# Shaping a minibinder against a DUF6968 protein

A cysteine sits in a strand of our target, a DUF6968 domain-containing protein from Pseudomonadota, with a glycine beside it and glutamates nearby. Against this surface lies a helical minibinder of 76 residues. Every structure here is predicted, and every verdict on binding is computed from those structures rather than measured.

Target sequence: MIETPFVDRRFELDGGELIVRFFAPSKAPGGEFQCPYVIGWPEREVRRYACGEDGLQALMLAMRTVHSDLVESDAYKAGRLTWCDQADLDLPPTWGVGPLYDRPPQP

Starting binder: SLRRPRVRGYEILNILMEKGEEDEGYREIAEAAKDFIRKTDDAEKLKEYLEVAAEFLGDPEPDPEEFIKILKKLSE

The predicted pose of the binder on its target:
Amino acid sequence: MIETPFVDRRFELDGGELIVRFFAPSKAPGGEFQCPYVIGWPEREVRRYACGEDGLQALMLAMRTVHSDLVESDAYKAGRLTWCDQADLDLPPTWGVGPLYDRPPQP
Amino acid sequence: SLRRPRVRGYEILNILMEKGEEDEGYREIAEAAKDFIRKTDDAEKLKEYLEVAAEFLGDPEPDPEEFIKILKKLSE
């Protein structure tokens, strides 16, 4: 059985690629929605999920968390990680509450 | 709106879950926070959760049992 992502994105990394995969959000037994995702770093694969009020929020928060992880990486800071040969990774903003989310979304 | 505090709660929950991959204390807090957020419709309690969680995230020596007790009390 082959695990198929809902959507993915290929980034340029060190002359190769970094693939990030998002899987379809689903409602967990506890009632929250969960969006699994995988960051395919060459040295290690990161498998996590984000939680949300609905599937759309779970997906959006998964993308925001991925965005934060990528821009905080040594590869990104060194200019070795790009999308379409640009530093702008075209992912949702990393704002929120706390260090990663220090501003709430505005209407 | 009452729904905005819960949405904000999930944002900080995901930070706690990420830190919980490397720290058992954060993992325990994340599980308690998930349960709290799922069950709570009180905007003031959710706001207090956000404040407690922000203090916990900034604490160099966090006490998971104390923060879990605070979250449980907010659930009452």
């Amino acid at each position: 059985m082959i695990e198929t992502p809902f959507v993915d994105r290929r980034f340029e990394l060190d002359g190769g690629e970094l693939i990030v995969r998002f899987f379809a959000p689903s409602k967990a037994p506890g009632g929250e929605f969960q969006c699994p995702y995988v960051i395919g770093w060459p040295e290690r694969e990161v498998r996590r999920y984000a939680c949300g009020e609905d599937g759309l929020q779970a997906l959006m928060l998964a993308m925001r968390t991925v965005h934060s992880d990528l821009v905080e990486s040594d590869a990104y800071k060194a200019g070795r990680l790009t999308w379409c040969d640009q530093a702008d990774l075209d992912l949702p903003p990393t704002w929120g509450v706390g260090p990663l989310y220090d501003r709430p979304p505005q209407p | 709106s009452l729904r905005r505090p819960r949405v904000r709660g999930y944002e900080i929950l995901n930070i706690l879950m990420e830190k919980g991959e490397e720290d058992e204390g954060y993992r325990e807090i994340a599980e308690a926070a998930k349960d709290f957020i799922r069950k709570t419709d009180d905007a003031e309690k959710l706001k207090e959760y956000l404040e407690v969680a922000a203090e916990f995230l900034g604490d160099p020596e966090p006490d998971p049992e104390e923060f879990i007790k605070i979250l449980k009390k907010l659930s009452e």

The binder's first helix makes most of the starting contacts. Its Y10, L13, N14 and M17 gather around that cysteine, target C51, while its R6, E11 and E18 pair with the opposite charges of target E53, R64 and R48. From the second helix, binder K34 and R38 reach target Y49 and G30. Each variant is built on the best design so far and compared with it.

## The first helix and the target's C-terminal loop

Would R8→Q with I15→F be a predicted gain or loss for binding?

Result: Neither one. Binder R8 only grazes target V97 and R103, and glutamine does no more at Y101. Binder I15 rests on target L100 and Y101, whereas phenylalanine finds no lasting partner. That hydrophobic contact seems dispensable here.

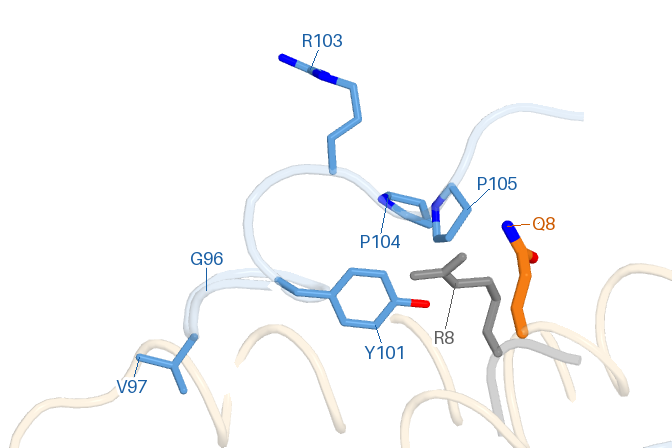
R8→Q near target V97, Y101 and R103, with the old side chain gray, the new one orange and target residues blue. The close-ups each come from a single predicted structure, whose polar contacts are dashed; only those that persist from model to model count as bonds in the text.

Do V7→Q and R8→M leave predicted binding intact?

Result: Yes, essentially untouched. Like valine, binder Q7 leans on target Q57 and hydrogen-bonds to it through the backbone, a bond that needs no particular side chain. Binder M8 settles against target L100 and Y101 without evident reward.

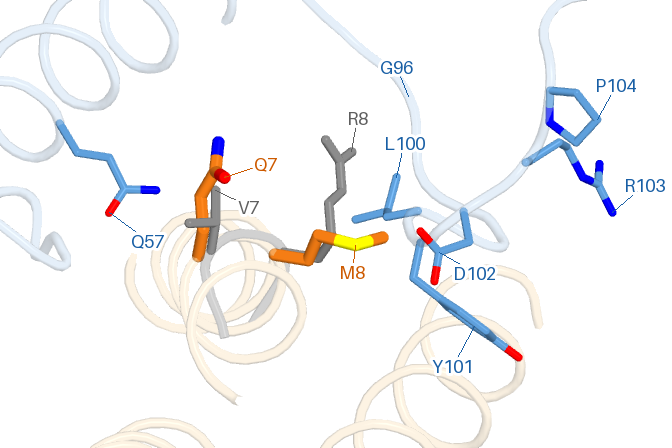
V7→Q and R8→M with target Q57, L100 and Y101.

Does the R8→V variant represent an improvement in modelled binding?

Result: No, it is neither better nor worse. The binder shifts, and its valine meets target W95 in place of arginine's glancing contacts. A new hydrophobic contact does not guarantee a better interface.

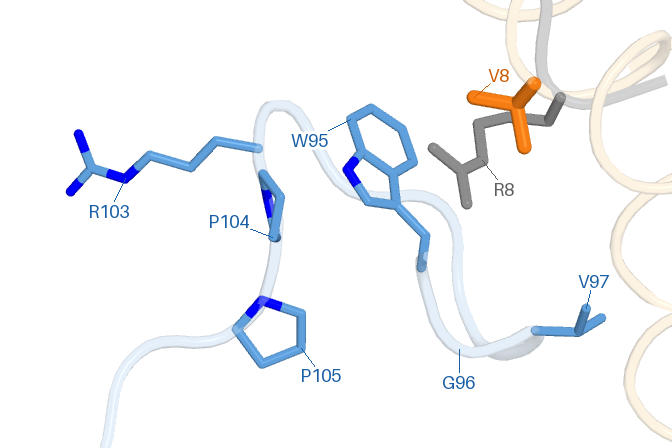
R8→V near target W95, V97 and R103.

Is this predicted to be a worse binder after I15→L and E21→D?

Result: No, it comes out about the same. The pose moves, and binder residue 15 trades target L100 and Y101 for W95. Farther along the helix, binder D21 keeps glutamate's packing on target R48 and adds a salt bridge, yet the pair brings no net benefit.

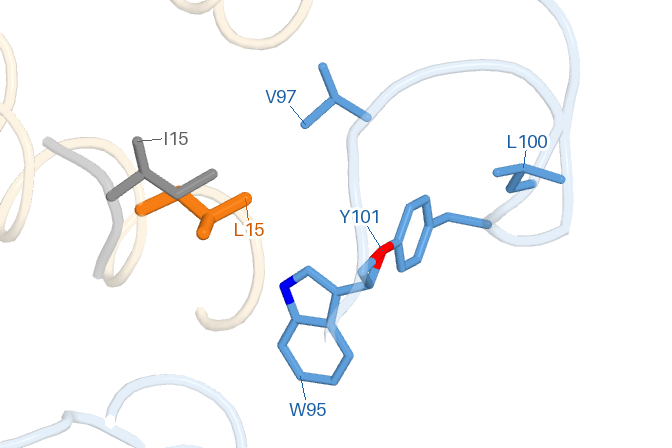
I15→L with target W95, L100 and Y101.

Would R8→M alone be expected to bind less well than the best design so far?

Result: No, about as well. This time the binder's methionine holds no consistent contact, although it reached target L100 and Y101 when paired with Q7. Position 8 appears peripheral, and we still hold the starting design.

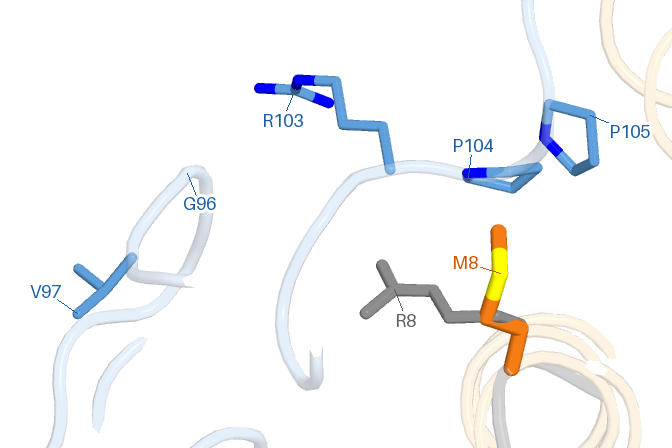
R8→M near target V97 and R103.

## The first helix along the target's strands

Would the variant with R8→I and Y10→I be preferred for engaging the target?

Result: No, the starting design is predicted to bind better. The variant cannot be placed reliably on the target. Binder Y10 had spread across target E32, C51, G52 and E53, and a flat ring suits the room a glycine leaves. Its loss is the likelier cause, since position 8 has tolerated several changes, but the two mutations are not separated.

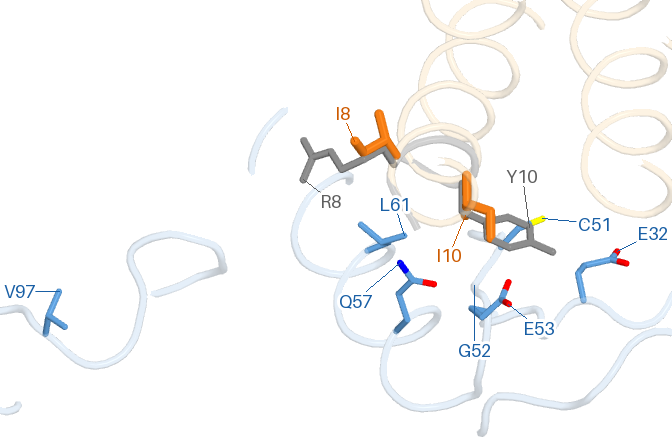
R8→I and Y10→I with target E32, C51, G52, E53 and V97.

Would V7→N with Y10→D be a gain or a loss for computed binding?

Result: A loss. No dependable arrangement emerges. Aspartate removes the binder's ring and would put a negative charge near target E32 and E53. Binder N7, replacing the valine on target Q57, may contribute too, but both variants lacking Y10 fare worse.

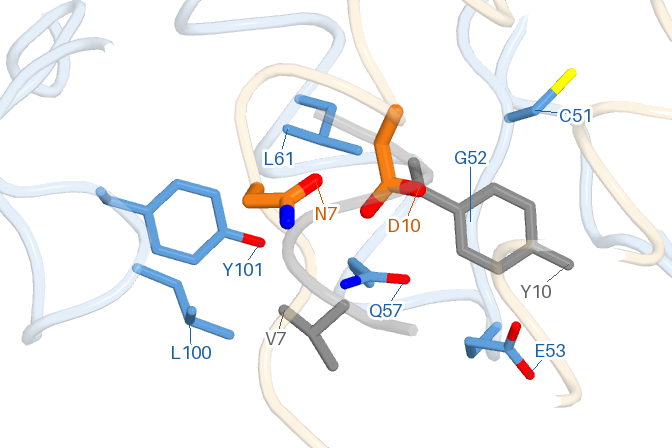
V7→N and Y10→D with target C51, G52, E53 and Q57.

Does L13→A leave predicted binding intact?

Result: No, it impairs binding. Binder L13 covers target C51, and with alanine the docking becomes uncertain. Cysteine is fairly hydrophobic, and a lone methyl group is probably too short to cover it. Here a single mutation accounts for the loss.

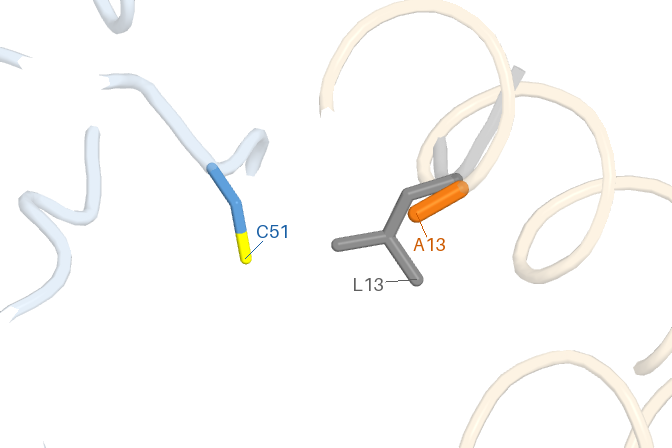
L13→A beside target C51.

Do R6→K and N14→W represent a predicted improvement?

Result: No, a regression. Binder R6 had formed a salt bridge with target E53, while binder N14 lay on target A50 and hydrogen-bonded to the backbone of C51. The variant has no trustworthy position. Lysine keeps the charge, and tryptophan may be too bulky so near the strand, but either could be responsible.

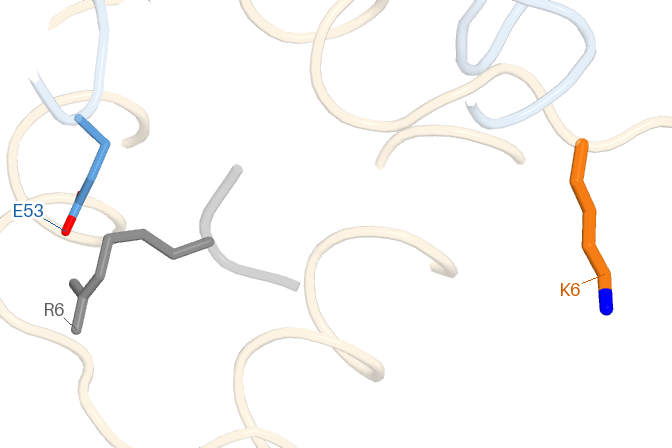
R6→K beside target E53, with the variant laid onto the earlier design's pose.

## The length of the first helix

Is this a worse binder after E21→Q, according to the prediction?

Result: No, it binds better. Binder Q21 lies against target R48 as glutamate did, and near the other end of the helix binder R3 gains a salt bridge with target E53. Since the D21 variant paired with R48 to no advantage, position 21 seems not to need a negative charge. The local contacts do not explain the gain, but Q21 is carried forward.

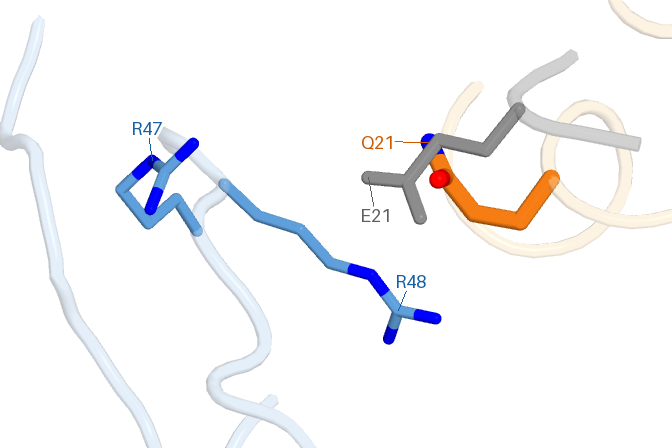
E21→Q with target R47 and R48.

Would the variant with V7→A and E11→N be expected to bind less well?

Result: No, it would bind better. Binder A7 gives up valine's packing on target Q57 but keeps the backbone hydrogen bond to it and the contact with E53. Binder residue 11 exchanges packing on target L61 for a hydrogen bond to R64. Smaller side chains may seat the helix more comfortably, though neither earns separate credit. Both join the best design so far.

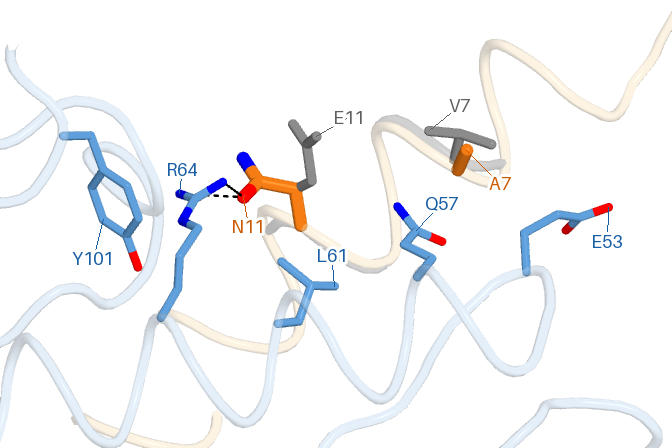
V7→A and E11→N with target E53, Q57, L61 and R64.

Would A7→V, L13→F and M17→F together be preferred for engaging the target?

Result: No, the best design so far has the better predicted binding. The larger residues keep the same target partners: E53 and Q57 for binder V7, C51 for F13, and Y49 for F17. Elsewhere, binder R3 loses its salt bridge with target E53, and binder N11 its hydrogen bond to target R64. The added bulk may hold the helix slightly away.

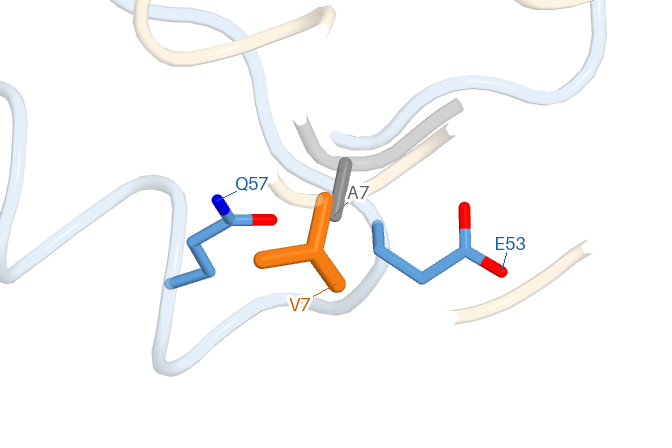
A7→V with target E53 and Q57.

Would N11→E, N14→G and E18→H be a predicted gain or loss?

Result: A gain. Binder E18 had sat close to target D69, like charge against like. Histidine instead hydrogen-bonds to target D69 and E72 and nestles against S68, D69 and W95, plausibly turning repulsion into attraction.

The pose also shifts, bringing binder I15 onto target W95 and binder R3 against target E53. Binder G14 gives up asparagine's packing on target A50 and L61, while E11 loses the bond to target R64 and makes only light contacts. The three mutations share the credit and are all kept.

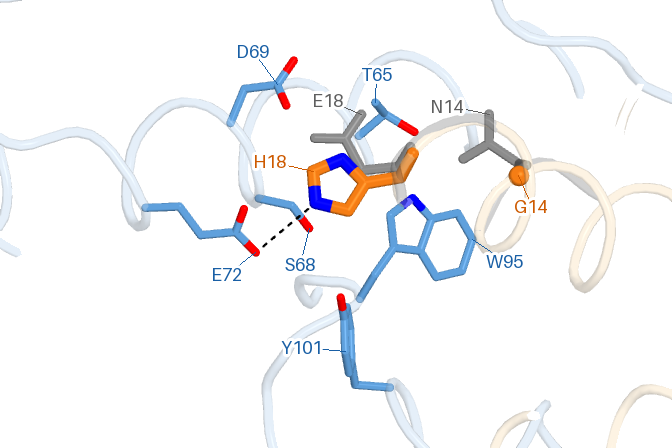
N14→G and E18→H with target T65, S68, D69, E72 and W95, the old binder laid onto the new pose.

## The second and third helices

Does K34→L leave modelled binding intact?

Result: Yes, and it improves it. On the binder's second helix, lysine had hydrogen-bonded to target Y49. Leucine instead presses against target E32 and C51, the patch that binder Y10 already touches. Extending the nonpolar cover there seems worth more than the hydrogen bond, and L34 stays.

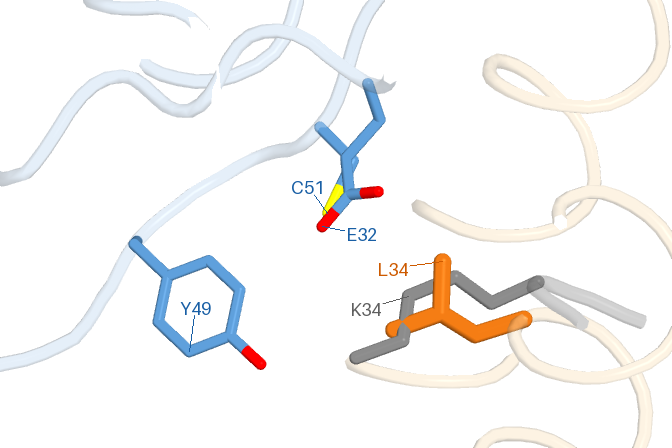
K34→L with target E32, Y49 and C51.

Does the A54→V variant represent an improvement in predicted binding?

Result: No, it is neither better nor worse. Binder A54, on the third helix, has no regular contact with the target, and valine merely brushes target L100. The position is probably too remote for this small addition to matter, so alanine remains.

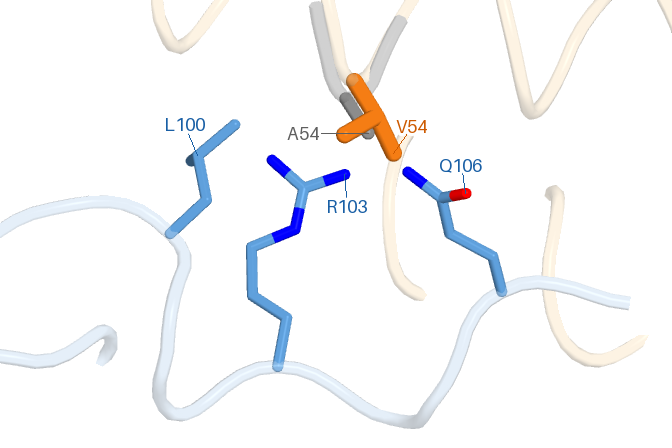
A54→V near target L100, R103 and Q106.

## The first helix beside the target's loop and helix

Is this expected to be a worse binder after R8→Y?

Result: Yes, it binds worse. Binder R8 only skims target D102, and tyrosine finds no stable partner. The binder moves, however: its I12 gains target L100, while its R3 and A7 lose their hold on target E53, salt bridge included. A peripheral position that accepted glutamine, methionine and valine in the starting design can apparently still disturb the pose.

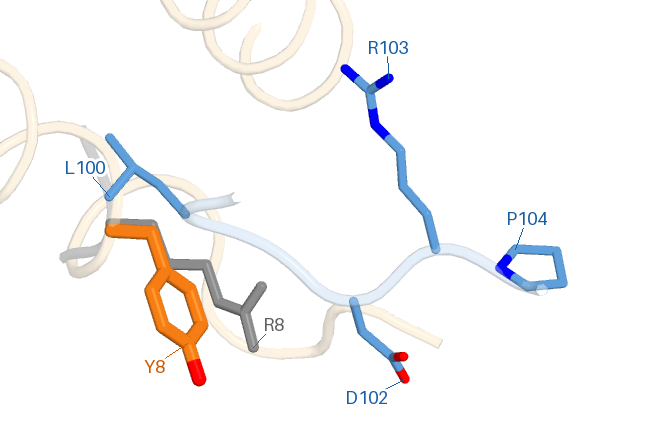
R8→Y near target L100, D102 and R103.

Would the H18→S variant be predicted to bind less well than the best design so far?

Result: Yes, less well. Binder S18 makes only faint contact with target T65, D69 and W95, losing histidine's packing and its hydrogen bonds to target D69 and E72. Serine is uncharged, so avoiding repulsion appears insufficient. This single mutation suggests that histidine's reach and bonding count in their own right.

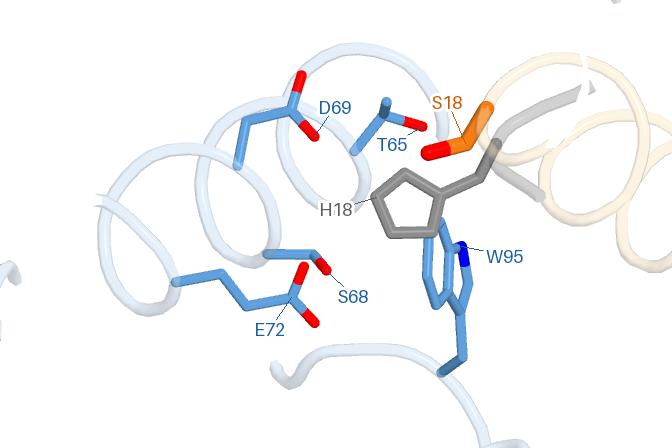
H18→S with target T65, S68, D69, E72 and W95.

## The whole interface

The best design overall is the K34→L variant, predicted to bind far better than the start and with a confidently modelled interface. It carries V7→A, N14→G, E18→H, E21→Q and K34→L, with position 11 back at glutamate.

Final binder: SLRRPRARGYEILGILMHKGQEDEGYREIAEAALDFIRKTDDAEKLKEYLEVAAEFLGDPEPDPEEFIKILKKLSE

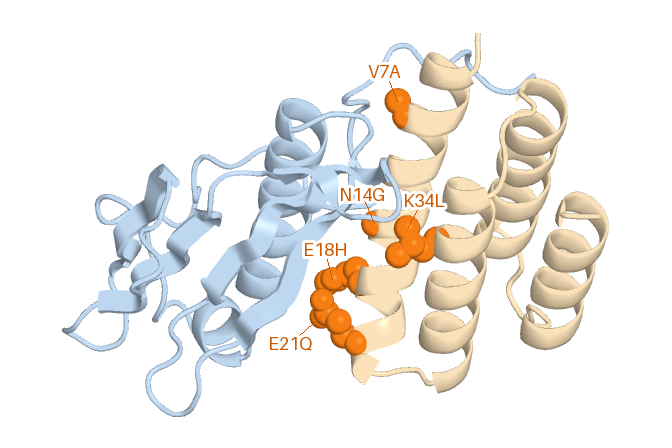
The final complex, with the target pale blue, the binder pale orange and the side chains that differ from the start as orange spheres.

What does this target want? The predictions favor close cover of target C51, supplied by an aromatic residue at binder position 10 and leucines at 13 and 34. Beside them, binder M17 rests on target Y49, and binder I15 on target W95.

Around that center, they favor matched polar partners. Binder H18 bonds to target D69 and E72, and the neutral Q21 hydrogen-bonds to target R48. In the final model, binder R3 and R6 pair with target E53, R3 also with D54, binder R38 with target E32, and binder E11 with target R64. Small residues at binder positions 7 and 14 accompany gains, though only in combination with other mutations.

The predictions disfavor alanine at binder position 13, serine at 18 and tyrosine at 8. With less certainty about the cause, they also argue against losing the ring at 10, placing tryptophan at 14, or enlarging 7, 13 and 17 together. Extra hydrophobic contacts from positions 8 and 54 to the target's C-terminal loop bring no predicted benefit.